# Fitting a nanobody to the helical surface of CbpM

A protein surface that mixes greasy and charged side chains poses a chemical problem: a binder must cover the nonpolar groups closely without stranding charges away from water. The chaperone modulatory protein CbpM from Betaproteobacteria presents such a surface. Every structure and outcome here is computed, and none comes from a binding measurement.

Target sequence: MSRTPSTVVCEAVELIEGDALSVEQLARLCGVAPQWVLARVRDELLSATWRGGVCTFSATTVWRAQQMAAIERQFDADPALAALVADLSEELQRLRAELAYCRARGL

Starting nanobody: QVQLQESGGGLVQAGGSLRLSCVASGRTSAMSVMVWFRQAPGKERKFVAAIHEERIVYAESVKGRFTISRDNAKNTVHLQMNSLKPEDTAVYYCHSLDLLLREEYWGKGTQVTVSS

Predicted structure:
Amino acid sequence: MSRTPSTVVCEAVELIEGDALSVEQLARLCGVAPQWVLARVRDELLSATWRGGVCTFSATTVWRAQQMAAIERQFDADPALAALVADLSEELQRLRAELAYCRARGL
Amino acid sequence: QVQLQESGGGLVQAGGSLRLSCVASGRTSAMSVMVWFRQAPGKERKFVAAIHEERIVYAESVKGRFTISRDNAKNTVHLQMNSLKPEDTAVYYCHSLDLLLREEYWGKGTQVTVSS
């Protein structure tokens, strides 16, 4: 059974356009049920913007949700563990960017 | 290659305590998360607790009763289990997840049996 190439790049392009996403749209992008998204918002593992009682999501939150969903699938991880791993992955990404900036400046 | 060895399991009466240890040998990185899982007979493996540096998370079912800690000098992770209940009966597994090296490892497990 072969796997399709990664869709992460295509999803990142959609996020750059800046549209607020609904619960259903975020769930589709993560390959999860809408209830999955709402549970992680309730547990404060994902951030949401509330407009008139409707829950919407930013590009930053979409990326984090995709990471958490992937981690939960890959490692059969509890949401709390997936959030910890997502936090560390975000920290690693930030540190790598800082290192690249420092190397470009000769520091 | 990381090798994980659990110890400290056994038979204990409800309300009692046990302390599990997991010794890691081999190369790990600063982005290594150490995790305890448990598996009751006929059930799926379930998360118990995880630690990375000072960051600690627990499954809701064990919060307030179990404490995870790490001794970096001995490359050992501990799980202090207090107020044990029969539903805590399971094989407890140590798990290492290294985000930098993109590797994961499992120990062989240690049996914990809590009698009523």

Numbering runs sequentially along each chain and follows no antibody scheme. All mutations are in the nanobody. Each variant is made from, and compared with, the parent sequence, meaning the best design so far.

## 1. M31R

M31, in CDR1, rests against target L88. What does arginine do there?

Result: A predicted loss, with no reliable pose for the variant. A charged tip is probably a poor partner for leucine. The parent sequence stays.

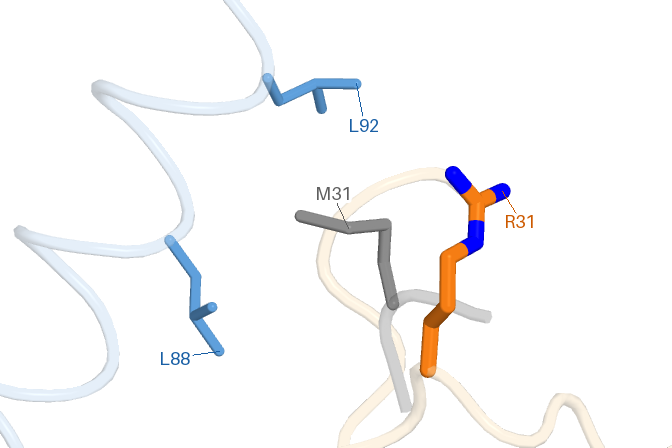
M31R laid onto the parent's pose near target L88 and L92, with the old side chain gray, the new one orange and target residues blue. The close-ups each come from a single predicted structure, whose polar contacts are dashed; some don't hold up in repeat predictions, and the text doesn't count them.

## 2. L100E + E104Q

In CDR3, L100 grazes target L92 and R96, while E104 lies against target F75. What follows from adding a charge at one position and removing it at the other?

Result: The pair is expected to help, and both mutations are kept. E100 still only grazes L92 and R96, and Q104 lightly touches target Q74 and F75. In the framework, F37 now meets target F75 and K46 forms a salt bridge with target D76, though binder R102 comes close to the like-charged target R96. Removing a charge beside an aromatic ring may contribute, but neither mutation is tested alone.

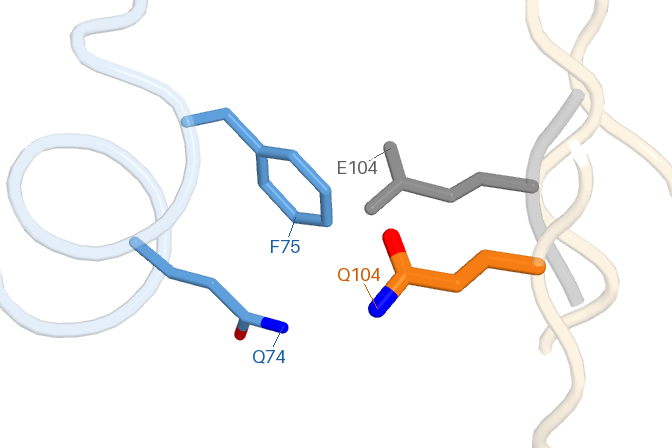
E104Q beside target Q74 and F75.

## 3. V57Q

V57, in CDR2, sits against target A80 and L84. How does glutamine compare?

Result: The variant is far less likely to bind, by the model, and has no dependable pose. A longer, polar side chain probably fits badly on this small nonpolar patch. V57 remains.

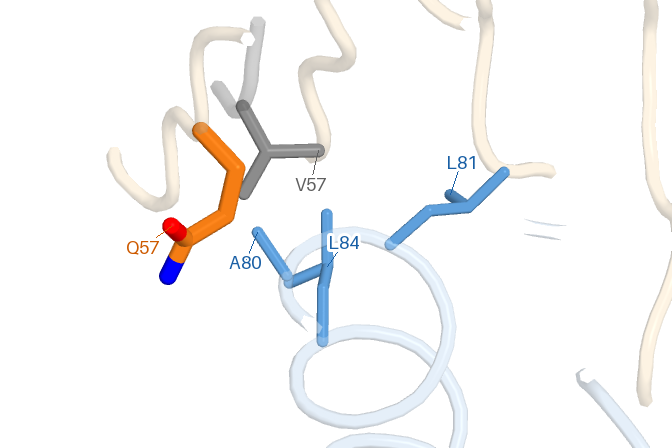
V57Q with target A80, L81 and L84.

## 4. M31V + R55K

M31 now contacts target E91 and L92. R55, in CDR2, lies across target L84 and L88 and forms a salt bridge with E91. What happens when both side chains are shortened?

Result: A predicted loss, so neither mutation is kept. V31 touches only L92, and K55 touches only L84, without the salt bridge despite its positive charge. The F37 contact and the K46 salt bridge also disappear. Reduced reach is a plausible cause at either position.

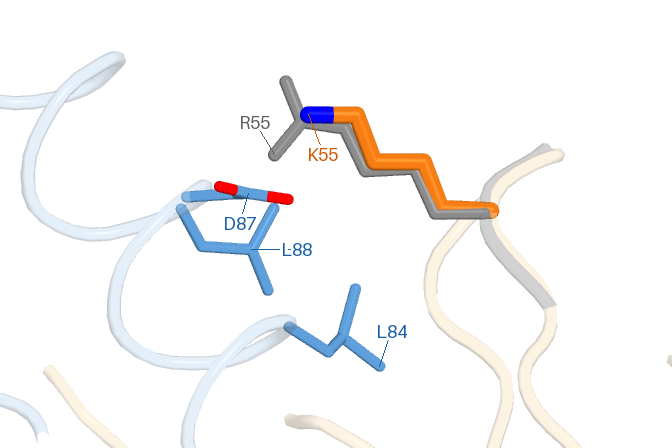
R55K near target L84, D87 and L88, with the parent laid onto the variant's pose.

## 5. R55N

R55 gives target L84 and L88 a nonpolar stem and target E91 a counter-charge. What is the effect of asparagine?

Result: This mutation is predicted to be very harmful, and the model cannot place the binder with confidence. Short and neutral, asparagine probably performs neither of arginine's jobs. R55 stays.

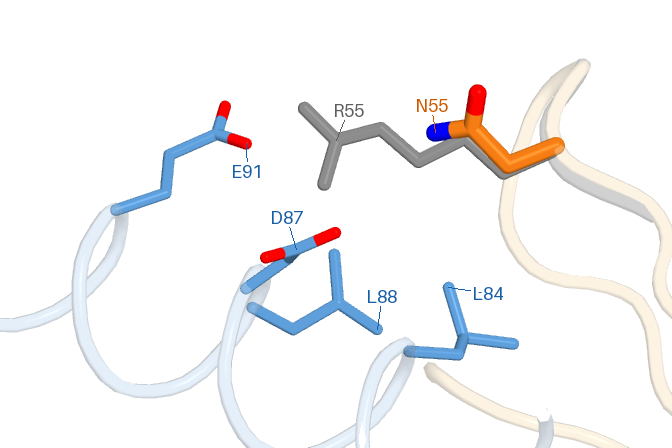
R55N on the parent's pose, with target L84, D87, L88 and E91.

## 6. V33I + Y58F

V33, in CDR1, only brushes target L84 and L88, and Y58, in CDR2, has no consistent target contact. What comes of adding a carbon to one and removing a hydroxyl from the other?

Result: A predicted gain, and both mutations enter the parent sequence. I33 nestles against target L84, V85 and L88, while F58 skims target D78 and A80. Binder F47 picks up target A77 and E100 gains a backbone hydrogen bond with target R96, though V57 leaves L84. Better filling by isoleucine is a likely explanation, but its share is not isolated.

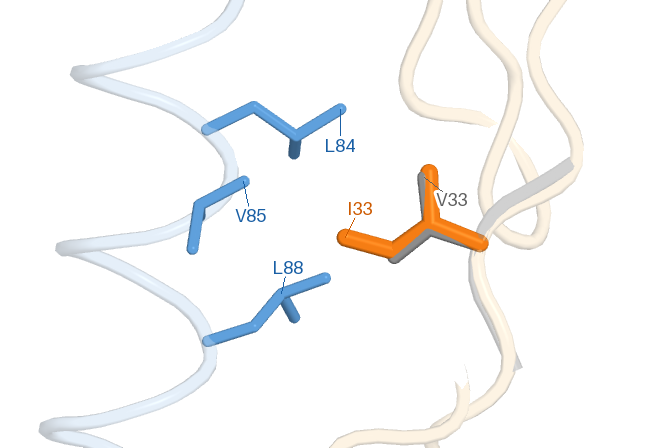
V33I among target L84, V85 and L88, with the parent laid onto the variant's pose.

## 7. V57K + F58S + L99R + R102K

V57 contacts target A80, and F58 skims target D78 and A80. In CDR3, L99 lies on target V85 and L88, while R102 has no steady partner. How does this more polar set fare?

Result: It is expected to hurt badly, leaving no trustworthy pose, and is dropped. Charges at positions 57 and 99 would face nonpolar target residues, which may explain the loss, although four simultaneous changes prevent assigning blame.

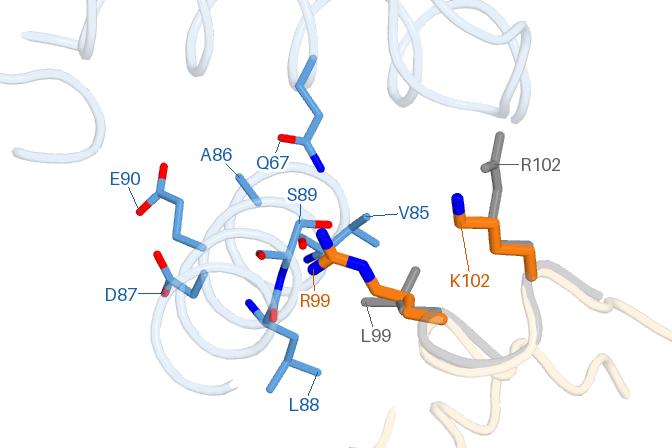
L99R and R102K on the parent's pose, with target residues including V85, L88 and S89.

## 8. A59T + H95F + L97F + L99E

A59, in CDR2, grazes target D78. In CDR3, H95 contacts target F75, L97 brushes target V85, and L99 covers V85 and target L88. What do a threonine, two phenylalanines and an acid bring?

Result: A large predicted loss, with no settled pose. Glutamate may be costly to bury against valine and leucine, and the new rings may crowd each other. The causes cannot be separated, and none of the four is kept.

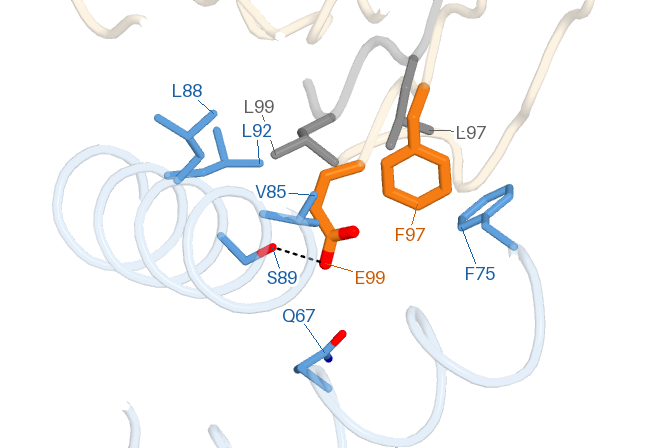
L99E and L97F near target F75, V85, L88 and L92.

## 9. I33Y

I33 sits among target L84, V85 and L88. What does tyrosine do in this space?

Result: By the model, binding becomes much less likely, and no pose is reliable. A space that accepts valine or isoleucine is probably too tight for a ring bearing a hydroxyl. I33 is retained.

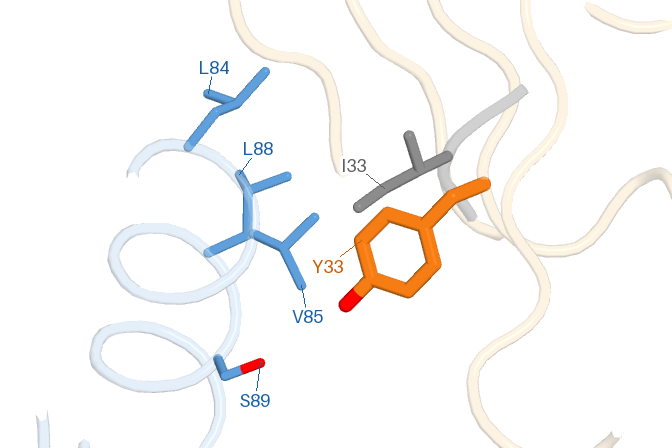
I33Y with target L84, V85, L88 and S89.

## 10. V35I + R55Y

V35, in CDR1, contacts target L81, and R55 spans target L84, L88 and E91. How do isoleucine and tyrosine compare?

Result: The pair is predicted to be very harmful and yields no convincing pose, so the parent sequence stands. Tyrosine cannot make the salt bridge, consistent with the other losses at position 55. Crowding by I35 may also contribute.

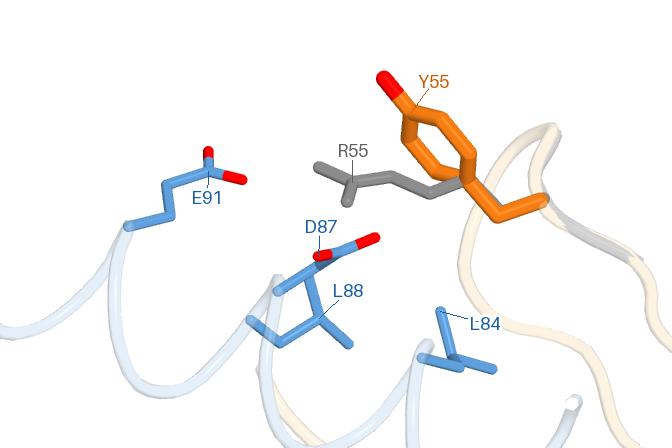
R55Y on the parent's pose, near target L84, D87, L88 and E91.

## 11. M31W

In the current parent sequence, M31 contacts only target L92. What changes with tryptophan?

Result: This mutation is predicted to be helpful and is carried forward. W31 spreads over target L88, E91, L92 and L95. Its broad ring probably covers this leucine-rich stretch of helix better than methionine, small valine or charged arginine can.

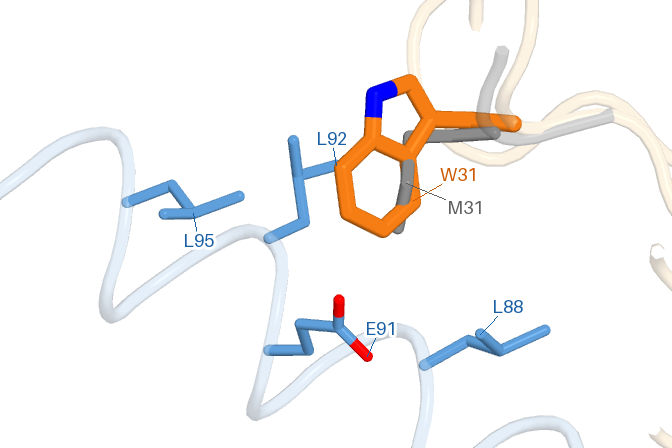
W31 in place of M31, beside target L88, E91, L92 and L95.

## 12. S32A + H95L + L101F + R102N

S32 in CDR1 and L101 in CDR3 have no consistent target contacts. H95 now only grazes target F75, and R102 lies near the positive target R96. What do these four replacements do together?

Result: The variant is more likely to bind, by the model, and becomes the parent sequence. L95 presses against F75. N102 contacts T7 and V9 near the target's N terminus and hydrogen-bonds to the backbone of target V8 and V9. Binder L97 gains V8 and F75, and F37 gains target L81, while A32 and F101 make no steady contact. Relief of charge repulsion, new hydrogen bonds and closer packing could all contribute, so no single mutation gets the credit.

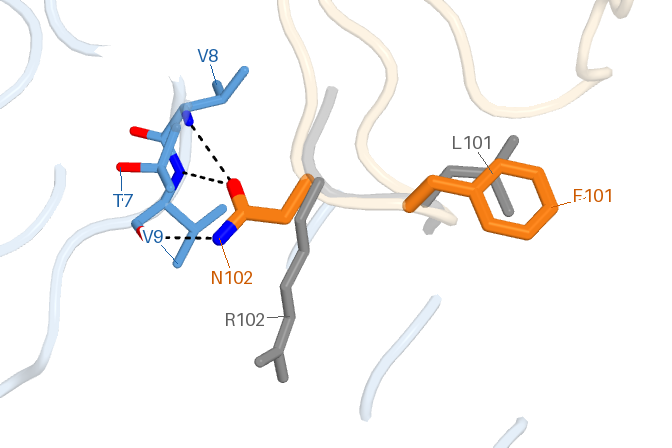
R102N and L101F near target T7, V8 and V9, with the parent laid onto the variant's pose.

## 13. H52I

H52, in CDR2, lies against target L88. How does isoleucine serve beside this leucine?

Result: It is expected to hurt greatly, and the pose becomes uncertain. Histidine's compact shape or polarity may matter, but its contact with L88 alone does not explain the loss. H52 stays.

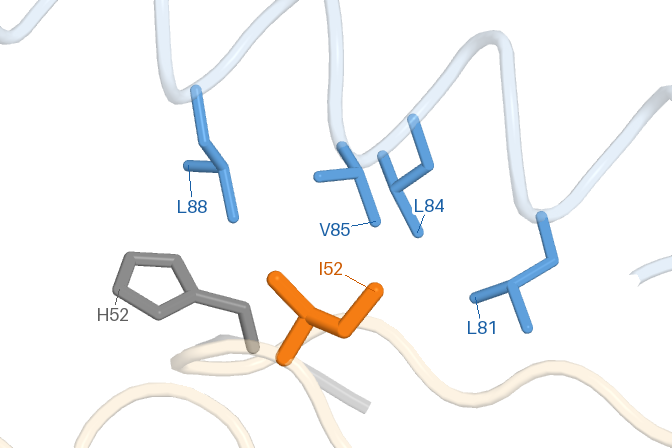
H52I with target L81, L84, V85 and L88.

## 14. H52F + L99F

H52 contacts target L88, and L99 now bridges target V8 and L88. What happens with phenylalanine at both positions?

Result: A large predicted loss, and both mutations are discarded. F52 still touches L88, while F99 touches L88 and target S89 but not V8. Two hydrogen bonds vanish, those linking E100 to target R96 and Q104 to the backbone of target T7. The ring at 99 may displace CDR3, though losing H52 could also be responsible, since replacing it alone is harmful in the model.

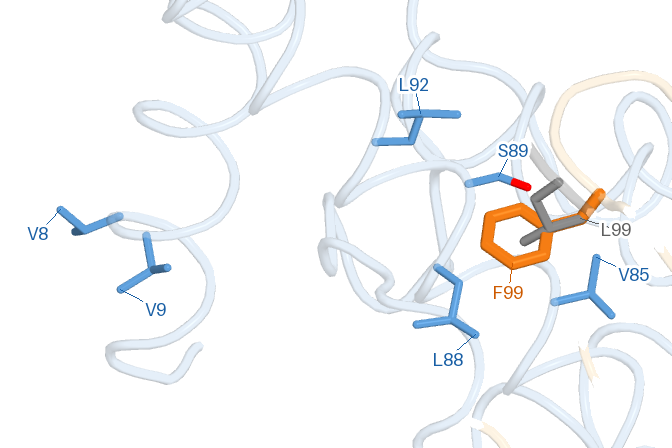
L99F near target V8, V85, L88 and S89.

## 15. R55A + N102Q

R55 contacts target L84 and pairs with target E91. N102 touches target T7 and V9 and bonds to the backbone of target V8 and V9. What follows from trimming one and lengthening the other?

Result: The variant is far less likely to bind, by the model, and is set aside. The pose shifts: A55 touches E91 and target L92 without a salt bridge, and Q102 merely brushes target Q74. V57 regains L84, but L97 and L99 lose V8, and E100 loses its hydrogen bond. Two polar anchors disappear together, and either could account for the shift.

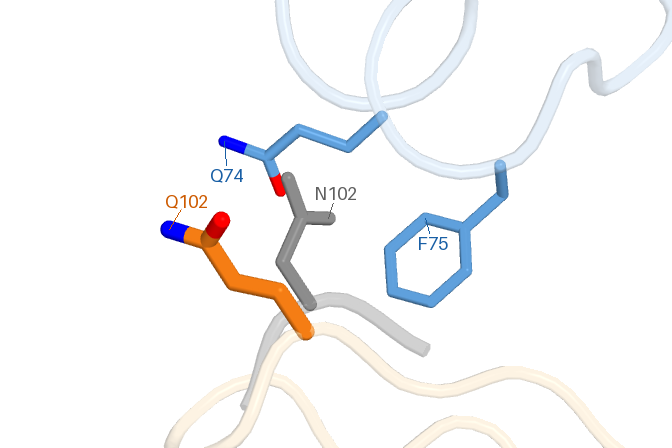
N102Q near target Q74 and F75, with the parent laid onto the variant's pose.

## 16. F58I + L97K

F58 grazes target D78, and L97 lies between target V8 and F75. What is the effect of isoleucine and lysine?

Result: The pair is predicted to be harmful and is not kept. I58 has no steady contact, and K97 retains F75 but loses V8. L99 also leaves V8, while N102 loses target T7 and its hydrogen bond to V8. Lysine's charge may unsettle this nonpolar cluster, although F58I could share the blame.

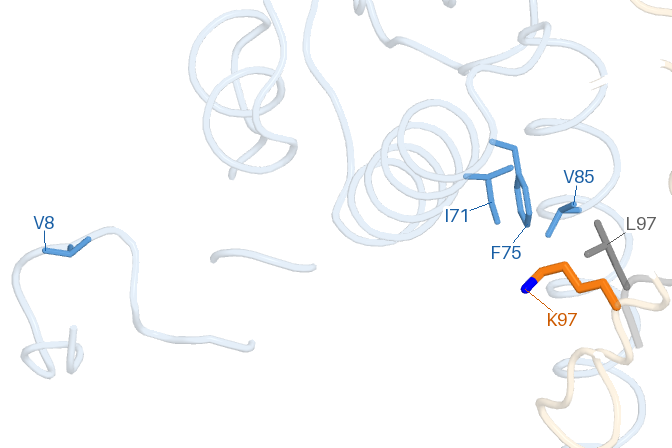
L97K with target V8, I71, F75 and V85.

## The resulting design

The best design is variant 12, carrying M31W + S32A + V33I + Y58F + H95L + L100E + L101F + R102N + E104Q. It shows a large predicted gain over the starting nanobody, and its modelled interface is confident.

Final nanobody: QVQLQESGGGLVQAGGSLRLSCVASGRTSAWAIMVWFRQAPGKERKFVAAIHEERIVFAESVKGRFTISRDNAKNTVHLQMNSLKPEDTAVYYCLSLDLEFNEQYWGKGTQVTVSS

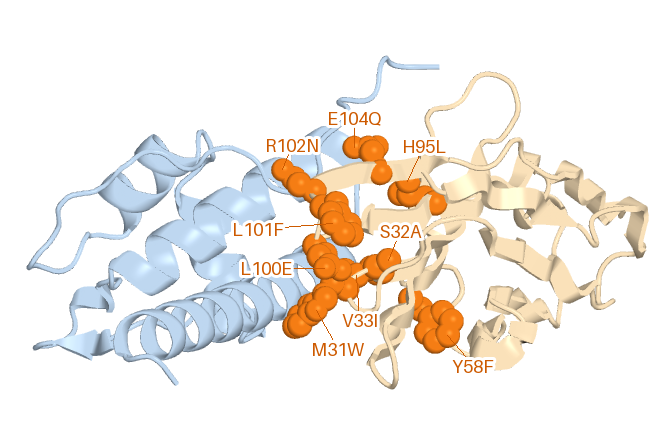
The final complex, with the target pale blue, the binder pale orange and side chains that differ from the start as orange spheres.

## What this target wants from a binder

Along the target helix from A80 to L95, the predictions favor nonpolar side chains sized to their spaces: broad W31 over L88, L92 and L95, aliphatic I33 among L84, V85 and L88, and small V35 and V57 on L81 and A80. They also favor keeping H52 beside L88 and R55 paired with E91. Every variant replacing either one is a predicted loss.

Target F75 is covered by binder F37, L95, L97, Q104 and W106, while binder F47 meets target A77, D78 and L81. L97 and L99 also hold target V8, and the neutral amides of N102 and Q104 hydrogen-bond to the target's N-terminal backbone. Support for these CDR3 choices comes from combined mutations, so their individual value is less certain.

The predictions argue against arginine at 31, tyrosine at 33, isoleucine at 52, asparagine at 55 and glutamine at 57. More tentatively, they disfavor charges or aromatic rings at 97 and 99. Overall, they favor a closely fitted nonpolar surface with polar groups placed where the target offers a partner.